The target was a HutD-family protein from Alphaproteobacteria, and the sequence studied may represent a single domain of it. The modelled site consisted of strands and their connecting loops in the C-terminal part of the chain, a surface of small aliphatic residues and glycines interspersed with charged side chains. The binder was a 112-residue nanobody (VHH).

Target sequence: MSGLLLRAADRAWTAWKNGGGETATVALFPEGAGLSDFDWRVSIARVDGDGPFSAFPGIDRTLTVLSGGSMALNGHVLTPDSAPFAFDGGEAVQAVVSGGPVHDLNVMTRRGRFTHSVARVRGPVALGGVPAVRLLLALDSGYRGLGVWDALLVGPEEVATVTGDGAGLLVVISGV

Starting nanobody: EVQLVESGGGLVQAGGSLRLSCVASGITGSLYAAAWYRQPPGNERDWVATIMTNEPEYADSVKGRFTVSRDNAKNTLYLQMNSLEPEDTATYYCWDQQRQIWGQGTLVTVSS

Residues were numbered sequentially along each chain, not by an antibody scheme. All structures and binding outcomes described here were computed, and none was measured. Each step tested a mutation in the best design so far, called the reference.

In the starting model, the nanobody's CDR2 and CDR3 met the target stretch from Val121 to Gly128. Its framework also took part, with Tyr37 and Trp47 lying against the target around Arg122.

## Step 1: E57R

In our computational screen, E57R was predicted to weaken binding. Glu57, in the binder's CDR2, had packed against the target's Pro124. A positive charge might have been expected to suit the target's nearby Asp165, but the arginine variant could not be placed reliably, and the contacts did not explain why. The starting design remained the reference.

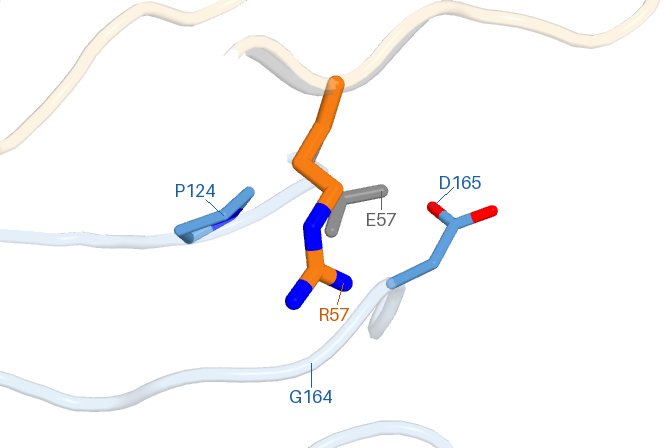
E57R laid onto the earlier design's pose near the target's Pro124, Gly164 and Asp165, with the old side chain in gray, the new one in orange and target residues in blue. Throughout, dashed lines are the polar contacts of just the one model drawn; the text counts only contacts that most of the models share.

## Step 2: W95Y

When W95Y was introduced into the reference, predicted binding declined. Trp95 of CDR3 had rested on the target's Val121 and Leu170, whereas the tyrosine variant found no dependable binding mode. The smaller, more polar ring probably covered this hydrophobic patch less well. Tryptophan was retained.

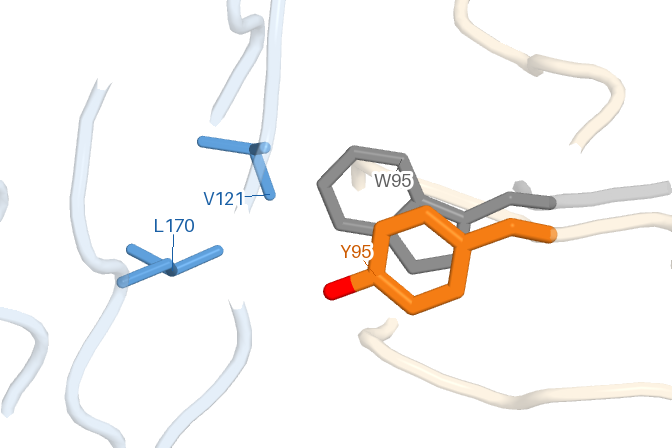
W95Y beside the target's Val121 and Leu170.

## Step 3: Q100G

The predicted effect of Q100G was to reduce binding. Gln100 of CDR3 had only grazed the target's Leu127, Arg134, Leu170 and Val172, yet without its side chain the complex became uncertain. Glycine may have left this recess empty or made the loop too flexible, and it was not adopted.

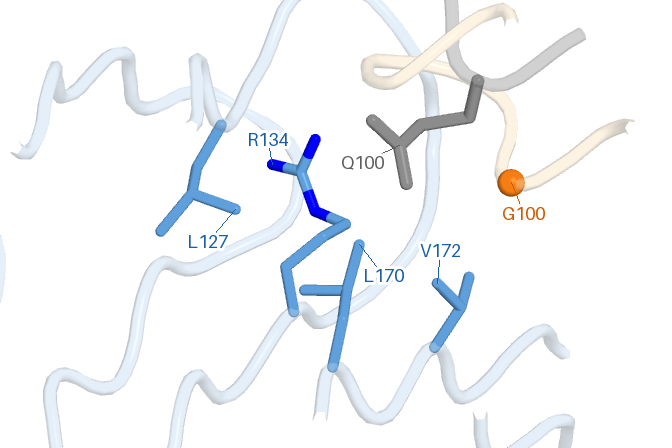
Q100G near the target's Leu127, Arg134, Leu170 and Val172.

## Step 4: Q97A

With Q97A, modelled binding deteriorated relative to the reference. Gln97 of CDR3 had hydrogen-bonded to the target backbone at Pro124 and Ala126 while lying against Val125. Alanine has no amide with which to make such bonds, a likely reason that no convincing pose emerged. Glutamine stayed.

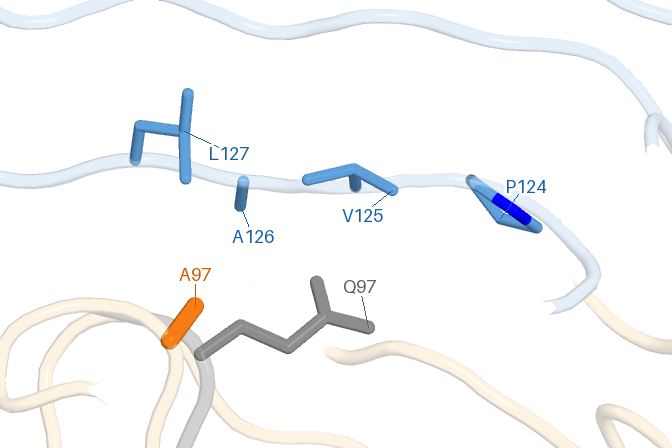
Q97A alongside the target's Pro124, Val125, Ala126 and Leu127.

## Step 5: Q100H

For Q100H, the model indicated improved binding. Where the binder's glutamine had made only glancing contacts, histidine packed against the target's Val172. Its flat, fairly rigid ring plausibly filled the recess better while remaining able to form hydrogen bonds. The Q100H design became the reference.

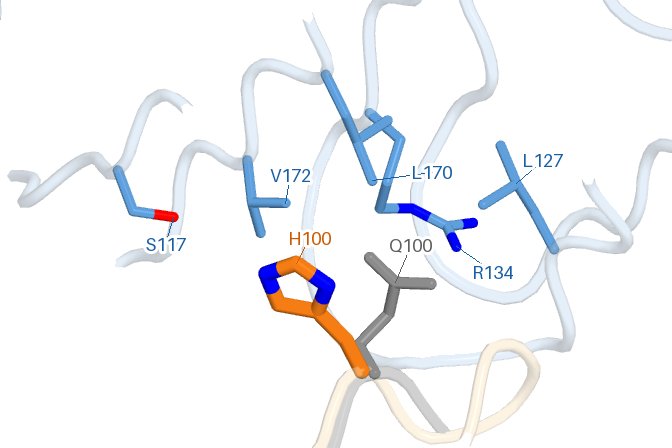
Q100H among the target's Ser117, Leu127, Arg134, Leu170 and Val172.

## Step 6: Q97Y

The Q97Y variant was predicted to be a much weaker binder than the reference. Tyrosine replaced the amide that had bonded to the target backbone at Pro124 and Ala126, and the binder's position became unreliable. Since both a small and a large replacement had fared worse, the reach and hydrogen bonding of glutamine seemed to matter more than bulk. Gln97 was kept.

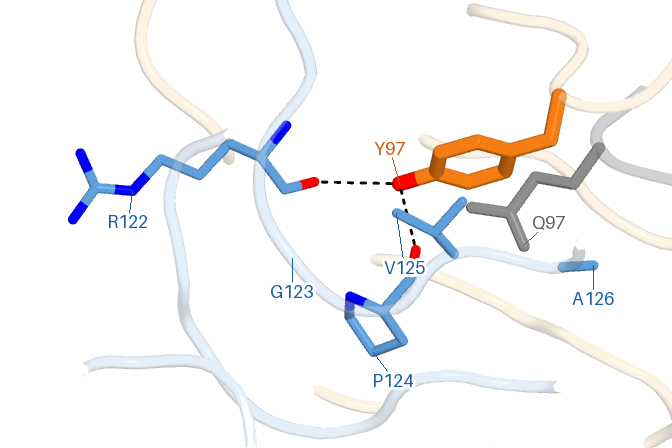
Q97Y beside the target stretch from Arg122 to Ala126.

## Step 7: M52I

In the calculations, M52I strengthened predicted binding. Met52 of CDR2 had contacted the target's Pro124, Val125, Ala126 and Thr161. Isoleucine no longer reached Thr161 but preserved the rest, suggesting that a compact, β-branched residue fitted this strand better than a long, flexible one. The reference became Q100H+M52I.

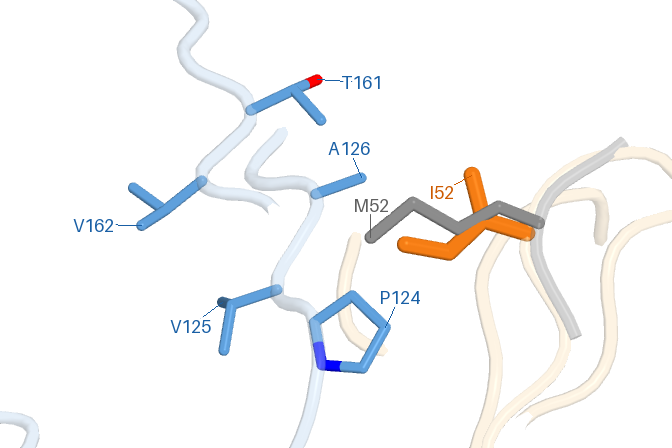
M52I with the target's Pro124, Val125, Ala126, Thr161 and Val162.

## Step 8: Q98E

When Q98E was introduced, computed binding fell sharply. Gln98 of CDR3 had lain against the target's Gly128 and formed a backbone-to-backbone hydrogen bond with it. Glutamate could in principle make the same bond, yet the variant gave no trustworthy complex. The cost may have come from placing a charge near the target's nonpolar Leu127 and Val130. The reference was unchanged.

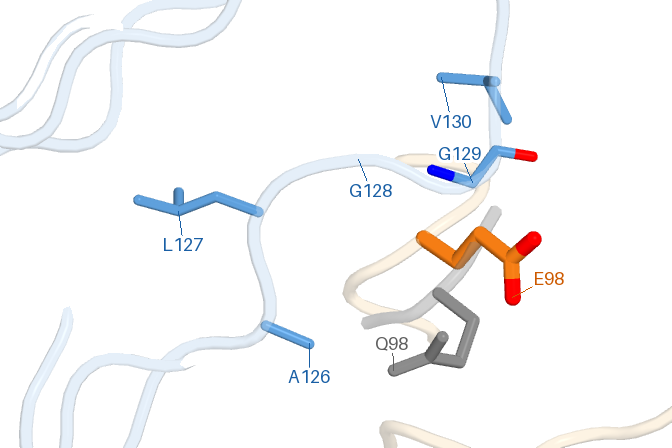
Q98E next to the target segment from Ala126 to Val130.

## Step 9: A33G

What A33G did to predicted binding was improve it. Ala33 of CDR1 had packed on the target's Ala126, which glycine only brushed. Elsewhere, the binder's Gln98 regained a backbone hydrogen bond with that same target residue, although the binder's Asp60 came close to the like-charged target Asp165. Removing the methyl group may have let the two backbones settle together more comfortably. The reference became Q100H+M52I+A33G.

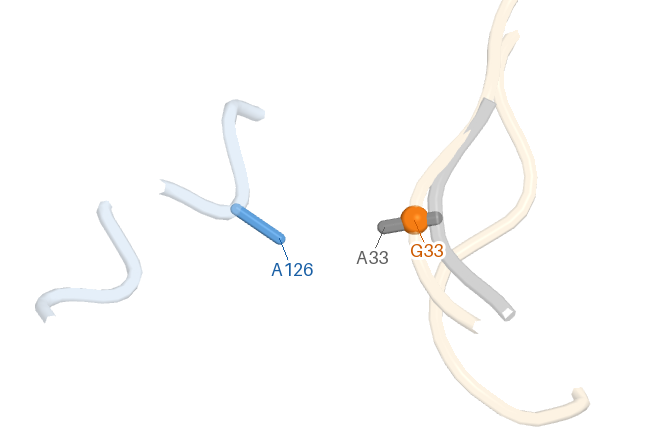
A33G opposite the target's Ala126.

## Step 10: E57D

With E57D, modelled binding worsened relative to the reference. Aspartate packed on the target's Pro124 as glutamate had, and the binder's Gln98 even gained contact with the target's Gly128, so the contacts did not account for the decline. Neither reversing the charge nor shortening the side chain had helped at this position, and Glu57 was retained.

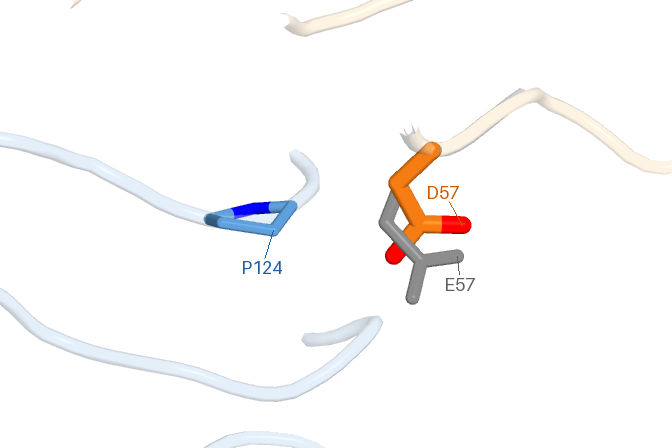
E57D against the target's Pro124.

## Step 11: H100K

The model's verdict on H100K was severely impaired binding. His100 had packed on the target's Val172, but with lysine the complex could not be modelled with confidence. A flexible, positively charged chain was probably ill suited to a recess lined by aliphatic residues and bordered by the target's Arg134. Histidine stayed.

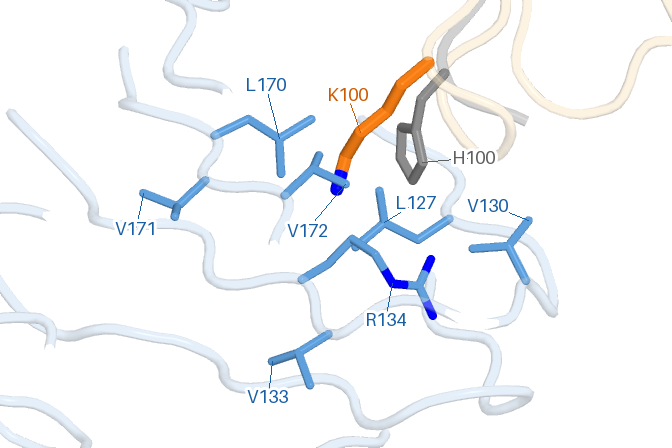
H100K laid onto the earlier design's pose, near the target's Leu127, Arg134, Leu170 and Val172.

## Step 12: I52T

The I52T variant was predicted to be a stronger binder than the reference. Like isoleucine, threonine packed on the target's Pro124, Val125 and Ala126, and the differences appeared elsewhere. Tyr32 of CDR1 gained contact with the target's Ala126, Leu127 and Gly128. In the framework, Tyr37 lost its hydrogen bond to the backbone of the target's Arg122, and Trp47 lost contact with the target's Gly123 and Asp165.

The smaller β-branched residue may have allowed the nanobody to shift toward its CDR1 side, continuing the trend from methionine to isoleucine. Threonine was carried forward, making the reference Q100H+M52T+A33G.

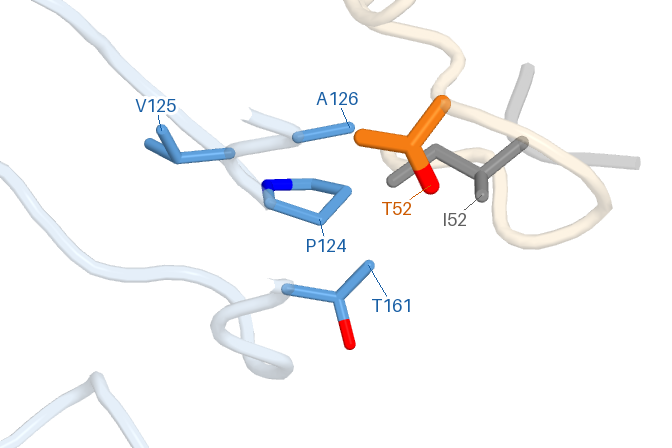
I52T with the target's Pro124, Val125, Ala126 and Thr161.

## Step 13: G33I

In the screen, G33I was predicted to weaken binding greatly. The binder's Gly33 had made only marginal contact with the target's Ala126, and isoleucine left the pose unresolved. Together with the earlier preference for glycine over alanine, this suggested that there was little room for a side chain here. Glycine was kept.

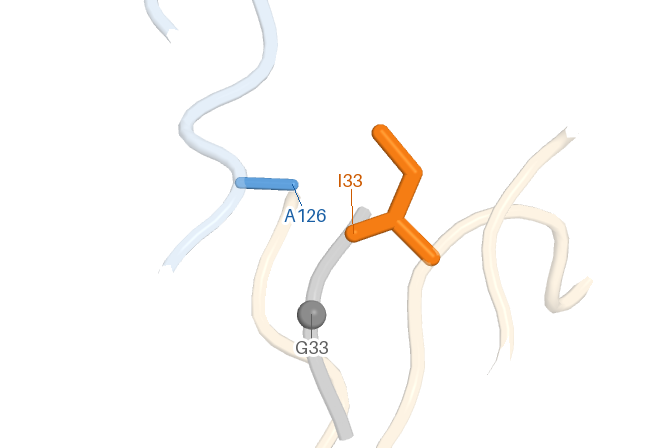
G33I facing the target's Ala126.

## Step 14: Y32Q

When Y32Q was introduced, predicted binding dropped steeply. The binder's Tyr32 had lain across the target from Ala126 to Gly129, whereas glutamine only skimmed Ala126, Gly128 and Gly129. The losses spread: the binder's Glu55 gave up its packing on the target's Pro124 and its bond to the Gly164 backbone, and the binder's His100 lost its bond to the backbone of the target's Leu170. The ring thus appeared to steady the wider interface, and it was retained.

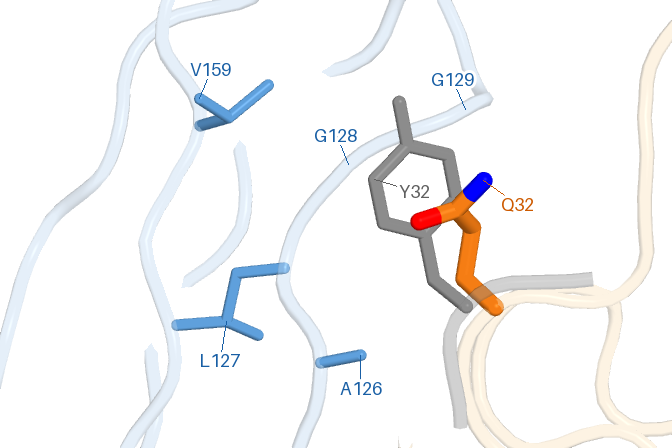
Y32Q near the target's Ala126, Leu127, Gly128, Gly129 and Val159.

## Step 15: Y32E

The predicted effect of Y32E was a large reduction in binding. In place of the tyrosine's broad contact with the target from Ala126 to Gly129, glutamate yielded no credible arrangement. It presumably lost the same flat packing surface as glutamine had, while adding a charge that this uncharged stretch could not balance. The reference stood.

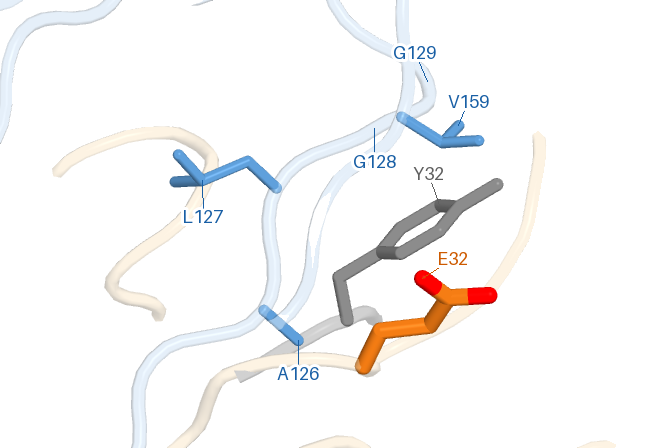
Y32E laid onto the earlier design's pose, near the target's Ala126 to Gly129 and Val159.

## Step 16: Q98Y

With Q98Y, modelled binding deteriorated sharply. In this reference, the binder's Gln98 packed on the target's Leu127 and Val130 and hydrogen-bonded to both the Gly128 backbone and Arg134. The tyrosine variant could not be positioned with any certainty, perhaps because the ring was too large for the space. The similarly sized glutamate had also fared poorly, which pointed to a need for both a slim shape and a neutral amide. Gln98 remained.

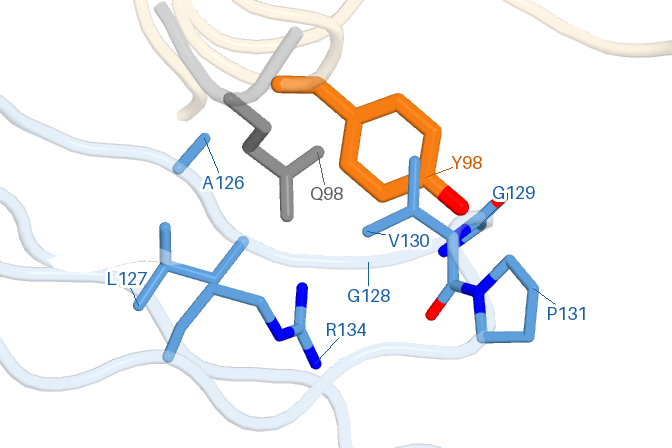
Q98Y among the target's Leu127, Gly128, Val130, Pro131 and Arg134.

## Step 17: Y32N

For Y32N, the model indicated greatly impaired binding. Asparagine formed a hydrogen bond to the backbone of the target's Gly128, and the binder's Gln98 gained one to the backbone of the target's Ala126, but the tyrosine's packing was lost. As with glutamine and glutamate, a smaller polar group apparently could not substitute for an aromatic face. Tyr32 was kept.

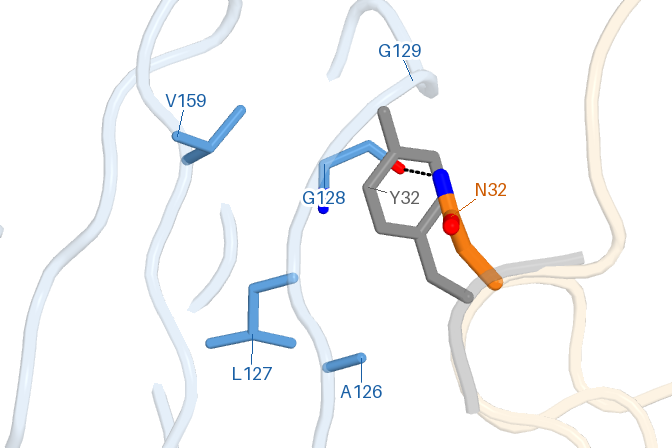
Y32N near the target's Ala126, Leu127, Gly128, Gly129 and Val159.

## The final design and the target's preferences

The best design overall was A33G+M52T+Q100H, reached at step 12. It was predicted to bind far better than the starting nanobody, and its interface was modelled with confidence.

Final nanobody: EVQLVESGGGLVQAGGSLRLSCVASGITGSLYGAAWYRQPPGNERDWVATITTNEPEYADSVKGRFTVSRDNAKNTLYLQMNSLEPEDTATYYCWDQQRHIWGQGTLVTVSS

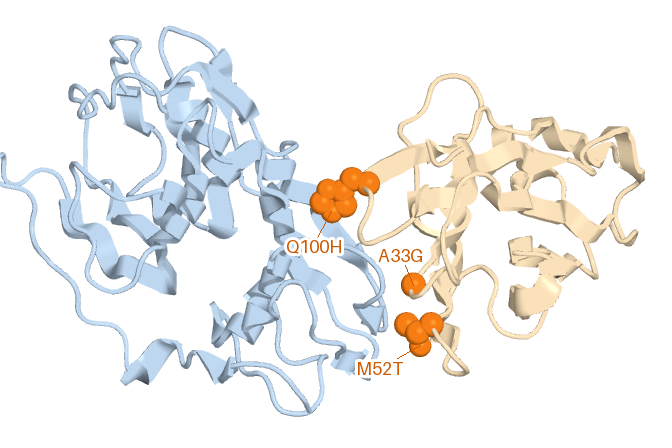
The whole final complex, with the target in pale blue, the binder in pale orange and the side chains that differ from the start as orange spheres.

The predictions favored a binder that fitted closely along the target from Pro124 to Gly129. In CDR3, this meant neutral amides at Gln97 and Gln98, bonding to the exposed target backbone and, for Gln98, to Arg134. Trp95 supplied a large hydrophobic ring over the target's Ala119 and Val121. Histidine suited binder position 100, where it packed on the target from Ser117 to Ala119 and on Val172, and hydrogen-bonded to Ser117 and the Leu170 backbone.

In CDR1 and CDR2, the models favored tyrosine at position 32 to cover the target's glycine-rich loop, glycine at 33 and a small β-branched residue at 52. Glutamate remained the best residue tried at 57, despite lying near the target's Asp165. The binder's Trp47, Thr50, Glu55 and Arg99 also made contacts but were not varied.

The changes to avoid, by these predictions, were added bulk at binder positions 33, 97 and 98, and new charges at 32, 98 and 100. Also disfavored were removing the ring at 32, shrinking the one at 95, and cutting back the side chains at 57, 97 or 100.